Scientist: The target is L-fucose mutarotase, with this sequence: MTEVDILADVNFPTSSICQCGPVEIRADGLGIPQLLEAILKLLPLDTYVESPAAVMELVPSDKERGLQTAVWKEYESILFRASCTKALAKIERFEFYERAKKAFAVVATGEMALYGNLILKKGVLALSPP

The starting antibody Fv is: VH: QVQLQQSGAELVKPGASVKLSCKASGYTFTDYEMNWVRQRPEQGLEWIGWILAAFDITQYNEKFKGKATLTTDTSSSTAYMQLSRLTSEDSAVYFCARVEHQMPLDYWGQGTLVTVSA VL: DIVMTQSPATLSVTPGDRVSLSCRASQSIGKILHWYQQKSHESPRLLIKYTNILESGIPSRFSGSGSGSDFTLSINSVEPEDVGVYYCQNAAGSSMTFGAGTKLELK

Structure prediction before any mutation:
């Protein structure tokens, strides 16, 4: 059983998405890198799935202007230290919203980075589901 | 040419509701968020909320939750804002403005004056 | 909510003057700050995005700078057509906030 959760930056429409089903969790005082590191110490990601972590791909206009996403390098570093060798997937914005509506939970954070939203697929290990 | 055409001025009584419209042309309506901004007399700008028609996703300024309701009609490329339980504090010019995902408000409508008078 | 403080409230200038308008955020917003101009009886229009990127069609006498919580809009040689109100906007987060505006007027 793979649990899908969203770590949402401050720009993400968390409450509107969660009207579709996901549990809304508030973590307004935390950044996503710190939260990700804590989560991975408690619940490792599913190493049997192709893309256990994914970010929202830049829309074409942000790609064209060269928007930098330094926070993605932080995610990659944290994932690497937690022995996740799979690449960070990039999901087109509207597909990202489709997946978010079907997630188990959305954690609204205080992360200010543009394109900071992170999808996690937690593993099939049979600890208590949240 | 991107254009946002807003509905005409409204004169309403306290306690009533009003529904403002913003008709978009010159771009793919469903690819962009439509934002609404209030400007009360001799005051600055207040962001109300936005709606993304493609997924019926909204985000509201907390001050306007319960006051404003955002909807769209994609067949006519029109965004709507309903304002409910109006008081004199709601008398203002209301603008619609376009955003492409986290970008600034690049195109603005001409504004709709709402006057709430007993 | 992040409070945006603009100063001065009013700035009286002579054409040709170099002017600077201040915008301060109550907490760090990186560079996610935009500037708008509103002339009398008009809709606001975008001048500068992401602190220092000039919008297409805006004269090069306008520029922006800053990061974190302190931001500046500069006009290196004011023209009479620049009269109006200038608003900064925090766009970092779910609750976009505007400053109260700086009114630029001629002496």
């Amino acid at each position: 059983m793979t649990e899908v959760d969203i770590l949402a930056d401050v720009n993400f429409p968390t409450s509107s998405i969660c009207q579709c089903g996901p549990v809304e969790i508030r973590a307004d005082g935390l950044g996503i890198p710190q939260l990700l590191e804590a989560i991975l110490k408690l619940l490792p990601l599913d190493t049997y799935v192709e893309s256990p972590a994914a970010v929202m791909e830049l829309v074409p206009s942000d790609k064209e202007r060269g928007l930098q996403t330094a926070v993605w390098k932080e995610y990659e570093s944290i994932l690497f230290r937690a022995s996740c060798t799979k690449a960070l997937a990039k999901i087109e914005r509207f597909e990202f919203y489709e997946r978010a509506k079907k997630a188990f939970a959305v954690v609204a954070t205080g992360e200010m980075a543009l394109y900071g939203n992170l999808i996690l697929k937690k593993g099939v290990l049979a600890l208590s589901p949240p | 040419q991107v254009q946002l055409q807003q509905s005409g001025a409204e004169l309403v009584k306290p306690g009533a509701s009003v529904k403002l419209s913003c008709k978009a042309s010159g771009y793919t309506f469903t690819d962009y968020e439509m934002n609404w901004v209030r400007q009360r007399p001799e005051q600055g700008l207040e962001w109300i909320g936005w709606i993304l028609a493609a997924f019926d996703i909204t985000q509201y300024n907390e001050k306007f939750k319960g006051k404003a309701t955002l909807t769209t009609d994609t067949s006519s490329s029109t965004a709507y804002m309903q304002l409910s339980r109006l008081t004199s504090e709601d008398s203002a010019v209301y603008f619609c403005a376009r955003v492409e995902h986290q970008m600034p408000l690049d195109y603005w409508g001409q504004g709709t004056l709402v006057t709430v008078s007993a | 909510d992040i409070v945006m403080t603009q100063s001065p409230a009013t700035l009286s200038v002579t054409p040709g003057d170099r002017v600077s308008l201040s915008c301060r955020a109550s907490q760090s917003i990186g560079k996610i700050l935009h500037w708008y101009q509103q002339k009398s009886h008009e809709s606001p229009r975008l001048l500068i995005k992401y602190t220092n990127i000039l919008e297409s069609g805006i004269p090069s006498r306008f520029s922006g700078s800053g990061s974190g919580s302190d931001f500046t809009l500069s006009i290196n040689s004011v023209e009479p057509e620049d009269v109006g109100v200038y608003y900064c906007q925090n766009a970092a987060g779910s609750s976009m906030t505007f400053g109260a505006g700086t009114k630029l007027e001629l002496k």

Colleague: All structures and binding outcomes here are predictions, with no affinity measurements behind them.

Scientist: Numbering sequentially along each chain, the first round changes heavy-chain H to F at position 101 and light-chain A to L at position 92. What happens?

Colleague: Predicted affinity increases, and this becomes the parent sequence. In CDR-H3, F101 loses histidine's hydrogen bond to target R93 but still rests against M56, V59, R93 and Y115, a largely nonpolar patch. Light-chain L92 packs against target M112, which alanine only grazes. Either mutation could supply the gain.

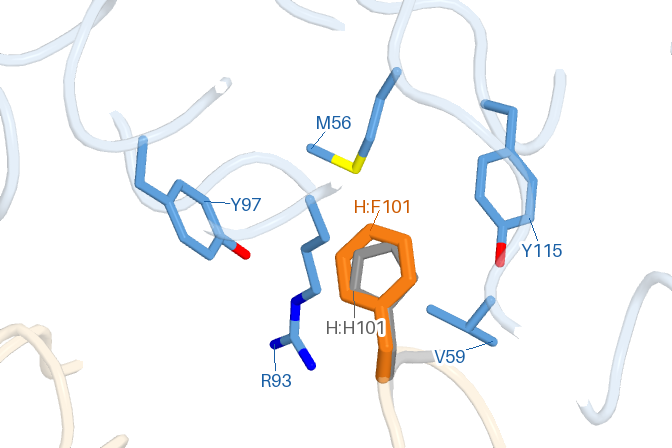
Heavy-chain H to F at position 101, old side chain gray and new orange, with target M56, V59, R93 and Y115 in blue. Each close-up shows one of several predicted models, with close polar atoms joined by dashes; some don't hold up in repeat predictions, and the text doesn't count them.

Scientist: What about heavy-chain T to I at position 58 and M to N at position 103?

Colleague: Computed binding is about the same, so the parent sequence stays. Position 58 still bonds to target S16 through its backbone. N103 gains a hydrogen bond to target D62, while light-chain S94 loses one to target V10, possibly offsetting it.

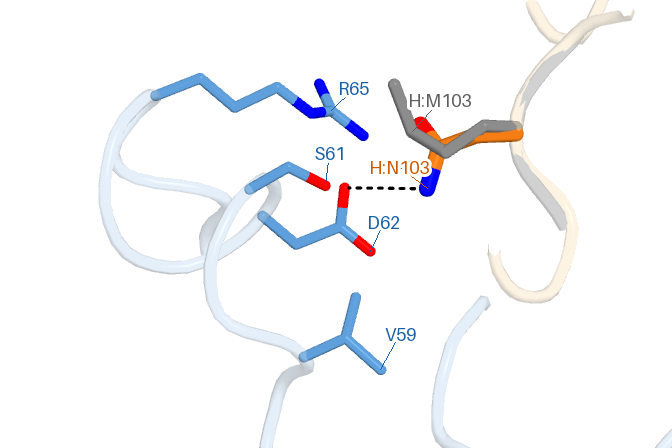
Heavy-chain M to N at position 103, with target S61, D62 and R65.

Scientist: And heavy-chain F to S at position 55, with I to T at position 57?

Colleague: Predicted binding is weaker. S55 keeps contact with target Y97 but stops packing against F94, E98 and K101, and T57 keeps target P13 but loses I17 and Y97. Small polar side chains probably cover this surface too poorly.

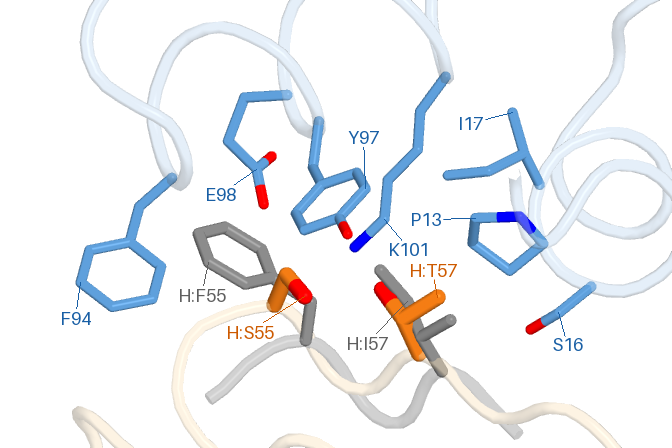
Heavy-chain F to S at position 55 and I to T at position 57, with target P13, I17, F94 and Y97.

Scientist: Next comes heavy-chain Q to Y at position 59, with light-chain L to D at position 92.

Colleague: Computed binding goes down sharply. Heavy-chain Y59 gains contact with target P13, but light-chain D92 gives up target M112. Placing a charge beside that nonpolar residue is a plausible cause, though neither mutation is tested alone.

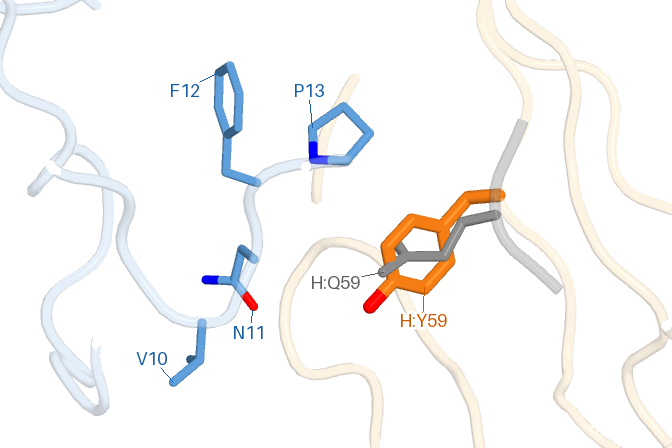
Heavy-chain Q to Y at position 59, with target N11, F12 and P13.

Scientist: How do heavy-chain F to M at position 101 and light-chain Y to F at position 50 fare?

Colleague: Predicted affinity hardly moves, and neither is kept. Heavy-chain M101 loses target M56 but still covers V59, R93 and Y115, suggesting that a flexible hydrophobic residue can serve. Light-chain F50 lies against target R65 as tyrosine does.

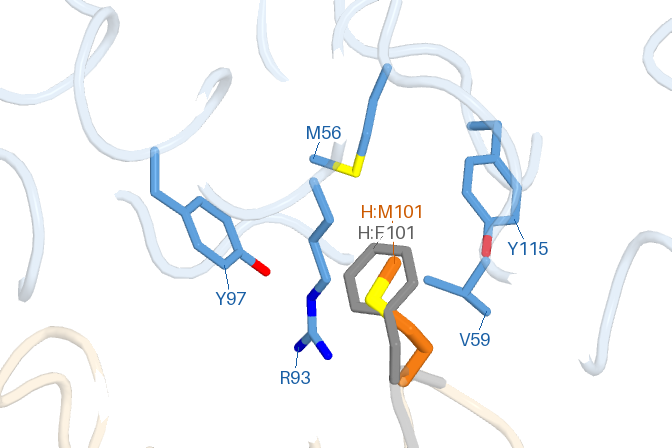
Heavy-chain F to M at position 101, with target M56, V59, R93 and Y115.

Scientist: What follows from heavy-chain L to V at position 52 and I to G at position 57?

Colleague: Predicted binding is much weaker. V52 no longer packs against target F94 and Y97, and G57 loses target P13, I17 and Y97. Heavy-chain F55 also loses its contacts with target F94 and E98 and its bond to K101. CDR-H2 seems to need this bulk to sit properly.

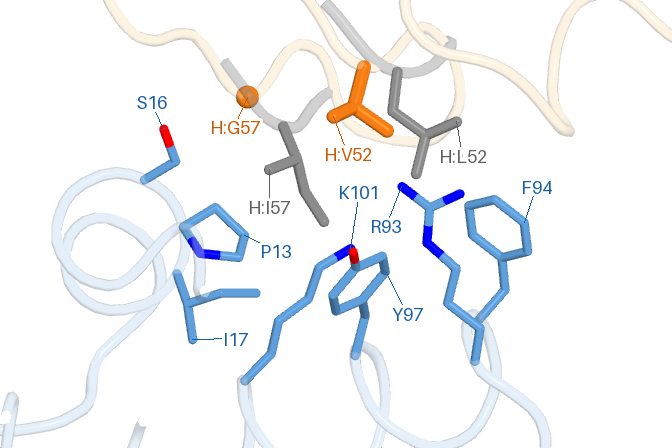
Heavy-chain L to V at position 52 and I to G at position 57, with target P13, I17, F94 and Y97.

Scientist: And heavy-chain F to D at position 55, with light-chain G to Q at position 93?

Colleague: Predicted affinity decreases. Heavy-chain D55 forms a salt bridge with target K101, but sacrifices the ring's packing and sits near the negative target E98, which probably outweighs the bridge. Light-chain Q93 preserves the backbone bond to target N11.

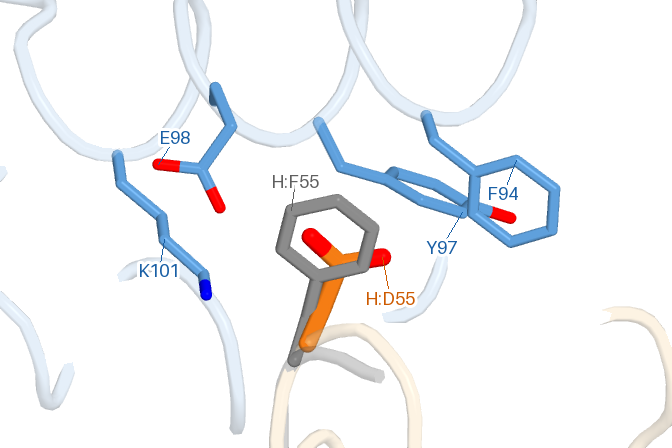
Heavy-chain F to D at position 55, with target F94, Y97, E98 and K101.

Scientist: This round has heavy-chain D to T at position 56 and F to Q at position 101.

Colleague: Computed binding goes down steeply. Position 56 only brushes target S16 either way. Q101 hydrogen-bonds to target R93 but loses M56 and V59, suggesting that a polar bond is a poor substitute for nonpolar coverage here.

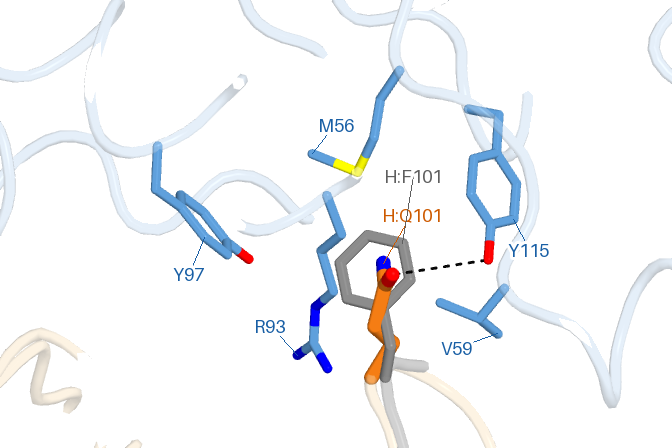
Heavy-chain F to Q at position 101, with target M56, V59, R93 and Y115.

Scientist: What about heavy-chain T to V at position 30 and E to I at position 33?

Colleague: Predicted affinity decreases greatly, and no reliable bound arrangement emerges, so the new contacts are unknown. In the parent sequence, T30 only skims target F94, whereas E33 forms a salt bridge with target R93. Losing that charge pair is the likelier cause.

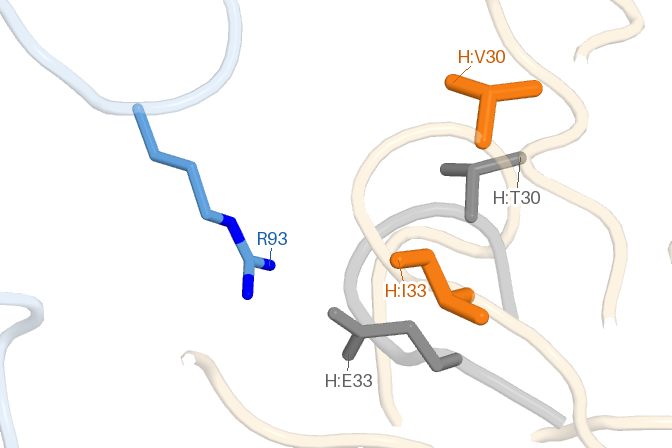
Heavy-chain T to V at position 30 and E to I at position 33, with target R93.

Scientist: Now take heavy-chain T to F at position 58, with light-chain Y to V at position 50 and S to T at position 94.

Colleague: Computed binding stays roughly level, and the parent sequence stands. Heavy-chain F58 adds packing to its backbone bond with target S16. Light-chain V50 loses target R65, and light-chain T94 loses the backbone bond to target V10. These effects may be minor or may cancel.

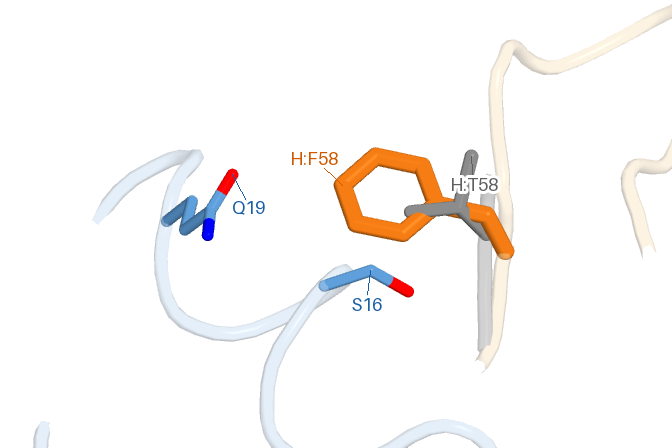
Heavy-chain T to F at position 58, with target S16 and Q19.

Scientist: How about heavy-chain L to E at position 52 and F to Y at position 101, plus light-chain G to Q at position 93?

Colleague: Predicted binding is far weaker. Heavy-chain Y101 keeps phenylalanine's contacts, but heavy-chain E52 and F55 both lose target Y97. Light-chain Q93 trades its bond to target N11 for contact with V10. A charge beside the target's aromatic rings may be costly, though any of these mutations could contribute.

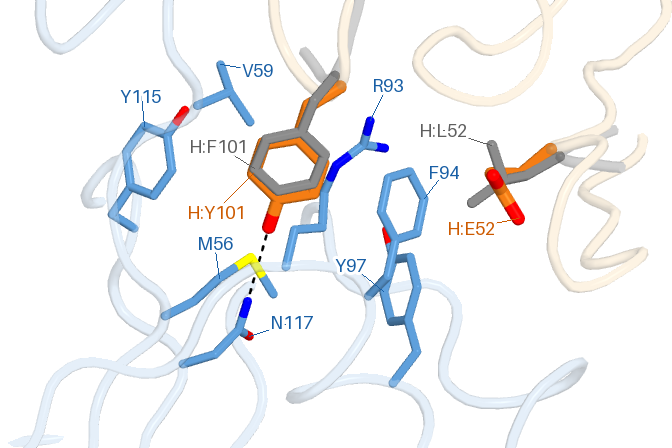
Heavy-chain L to E at position 52 and F to Y at position 101, with target M56, R93, F94 and Y97.

Scientist: And heavy-chain A to K at position 54 and F to V at position 55, plus light-chain G to L at position 30?

Colleague: Computed binding goes up, and all three enter the parent sequence. Heavy-chain V55, smaller but still nonpolar, retains target F94, Y97 and E98 and the backbone bond to K101. From positions previously without stable contacts, heavy-chain K54 reaches target F94 and light-chain L30 reaches target M112. The wider coverage may explain the gain.

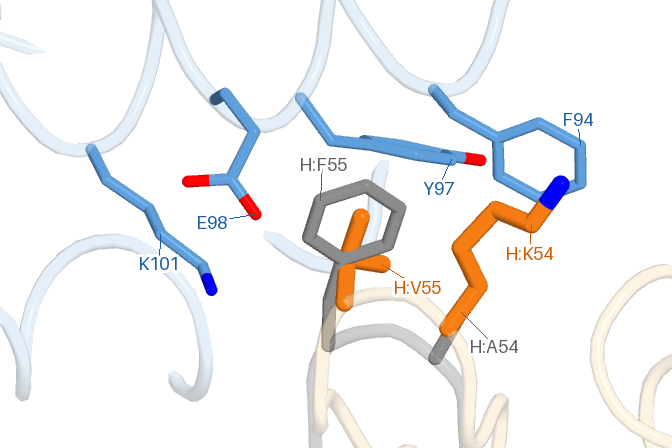
Heavy-chain A to K at position 54 and F to V at position 55, with target F94, Y97, E98 and K101.

Scientist: What comes of heavy-chain T to V at position 30 and light-chain L to Y at position 92?

Colleague: Predicted affinity decreases. Heavy-chain V30, like threonine, only grazes target F94. Light-chain Y92 loses target V10 but keeps M112, bonds to its backbone and reaches L114, while heavy-chain E100 loses target V59. These mixed changes do not clearly explain the drop.

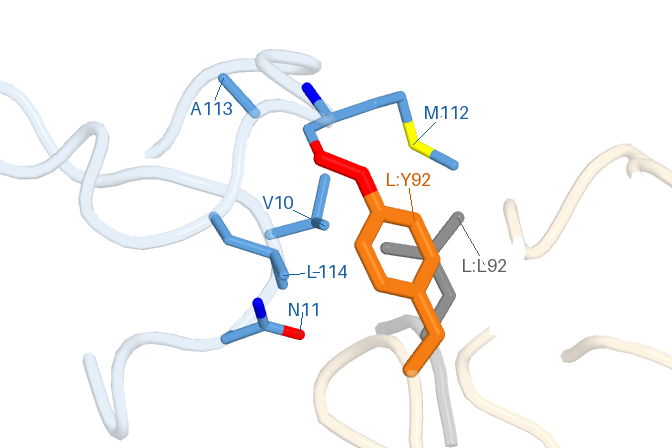
Light-chain L to Y at position 92, with target V10, M112 and L114.

Scientist: Next are heavy-chain K to M at position 54 and Q to F at position 59, with light-chain I to V at position 32.

Colleague: Predicted binding is essentially unchanged, so none is kept. Heavy-chain M54 meets target F94 as lysine does, suggesting the charge is dispensable. Heavy-chain F59 gains target P13, while the shorter light-chain V32 loses target L114.

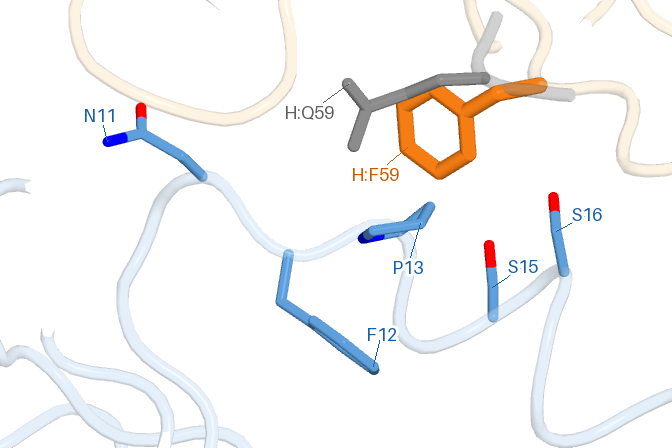
Heavy-chain Q to F at position 59, with target N11, F12 and P13.

Scientist: And heavy-chain F to L at position 101, with light-chain A to S at position 91?

Colleague: Predicted affinity holds about steady, leaving the parent sequence in place. Heavy-chain L101 covers target M56, V59, R93 and Y115, again suggesting that no ring is required. Light-chain S91, like alanine, has only a glancing contact with target N11.

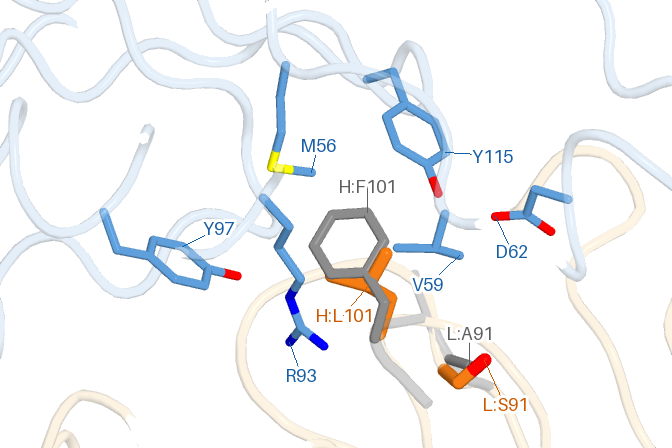
Heavy-chain F to L at position 101 and light-chain A to S at position 91, with target M56, V59, R93 and Y115.

Scientist: What about heavy-chain M to N at position 103, with light-chain A to V at position 91?

Colleague: Predicted binding is stronger, and both are kept. Marginal contacts become hydrogen bonds, from heavy-chain N103 to target S61 and D62 and from the light-chain V91 backbone to target N11. Light-chain Y50 also bonds to target R65, though light-chain S94 loses its bond to target V10. N103 brings no net gain in round two, so V91 or the changed surroundings may matter.

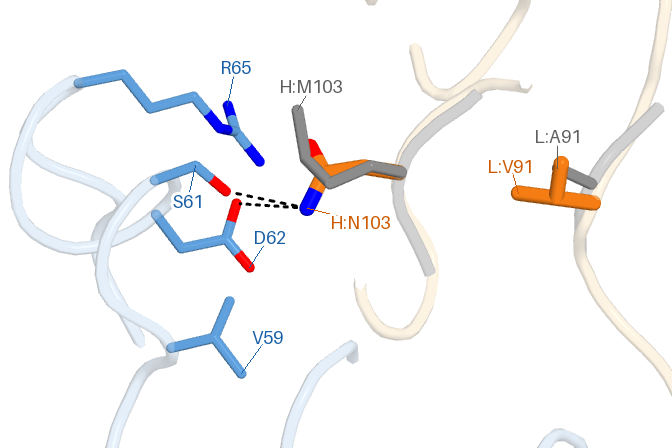
Heavy-chain M to N at position 103 and light-chain A to V at position 91, with target S61, D62 and R65.

Scientist: Which design is best overall?

Colleague: That one, with far stronger predicted binding than the start. It carries heavy-chain K54, V55, F101 and N103, and light-chain L30, V91 and L92: VH: QVQLQQSGAELVKPGASVKLSCKASGYTFTDYEMNWVRQRPEQGLEWIGWILAKVDITQYNEKFKGKATLTTDTSSSTAYMQLSRLTSEDSAVYFCARVEFQNPLDYWGQGTLVTVSA VL: DIVMTQSPATLSVTPGDRVSLSCRASQSILKILHWYQQKSHESPRLLIKYTNILESGIPSRFSGSGSGSDFTLSINSVEPEDVGVYYCQNVLGSSMTFGAGTKLELK

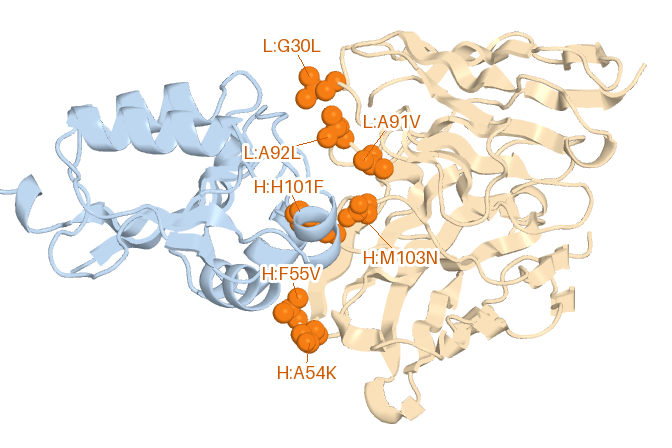
The final complex, target pale blue and binder pale orange, with side chains that differ from the start as orange spheres.

Scientist: So what does this target want from a binder?

Colleague: The predictions favor nonpolar packing supported by polar contacts. That means F, L or M at heavy-chain 101 against target V59, R93 and Y115, hydrophobic residues at heavy-chain 52, 55 and 57 around target F94 and Y97, and leucine at light-chain 92 against target M112. A long side chain at heavy-chain 54 may help cover target F94.

They also favor keeping heavy-chain E33 paired with target R93, and combining heavy-chain N103, beside target S61 and D62, with light-chain V91. Because the mutations come in groups, individual roles remain inferences, but the predictions argue against acidic residues at heavy-chain 52 or 55, aspartate or tyrosine at light-chain 92, glutamine at heavy-chain 101, serine at heavy-chain 55, and shrinking heavy-chain 52 and 57.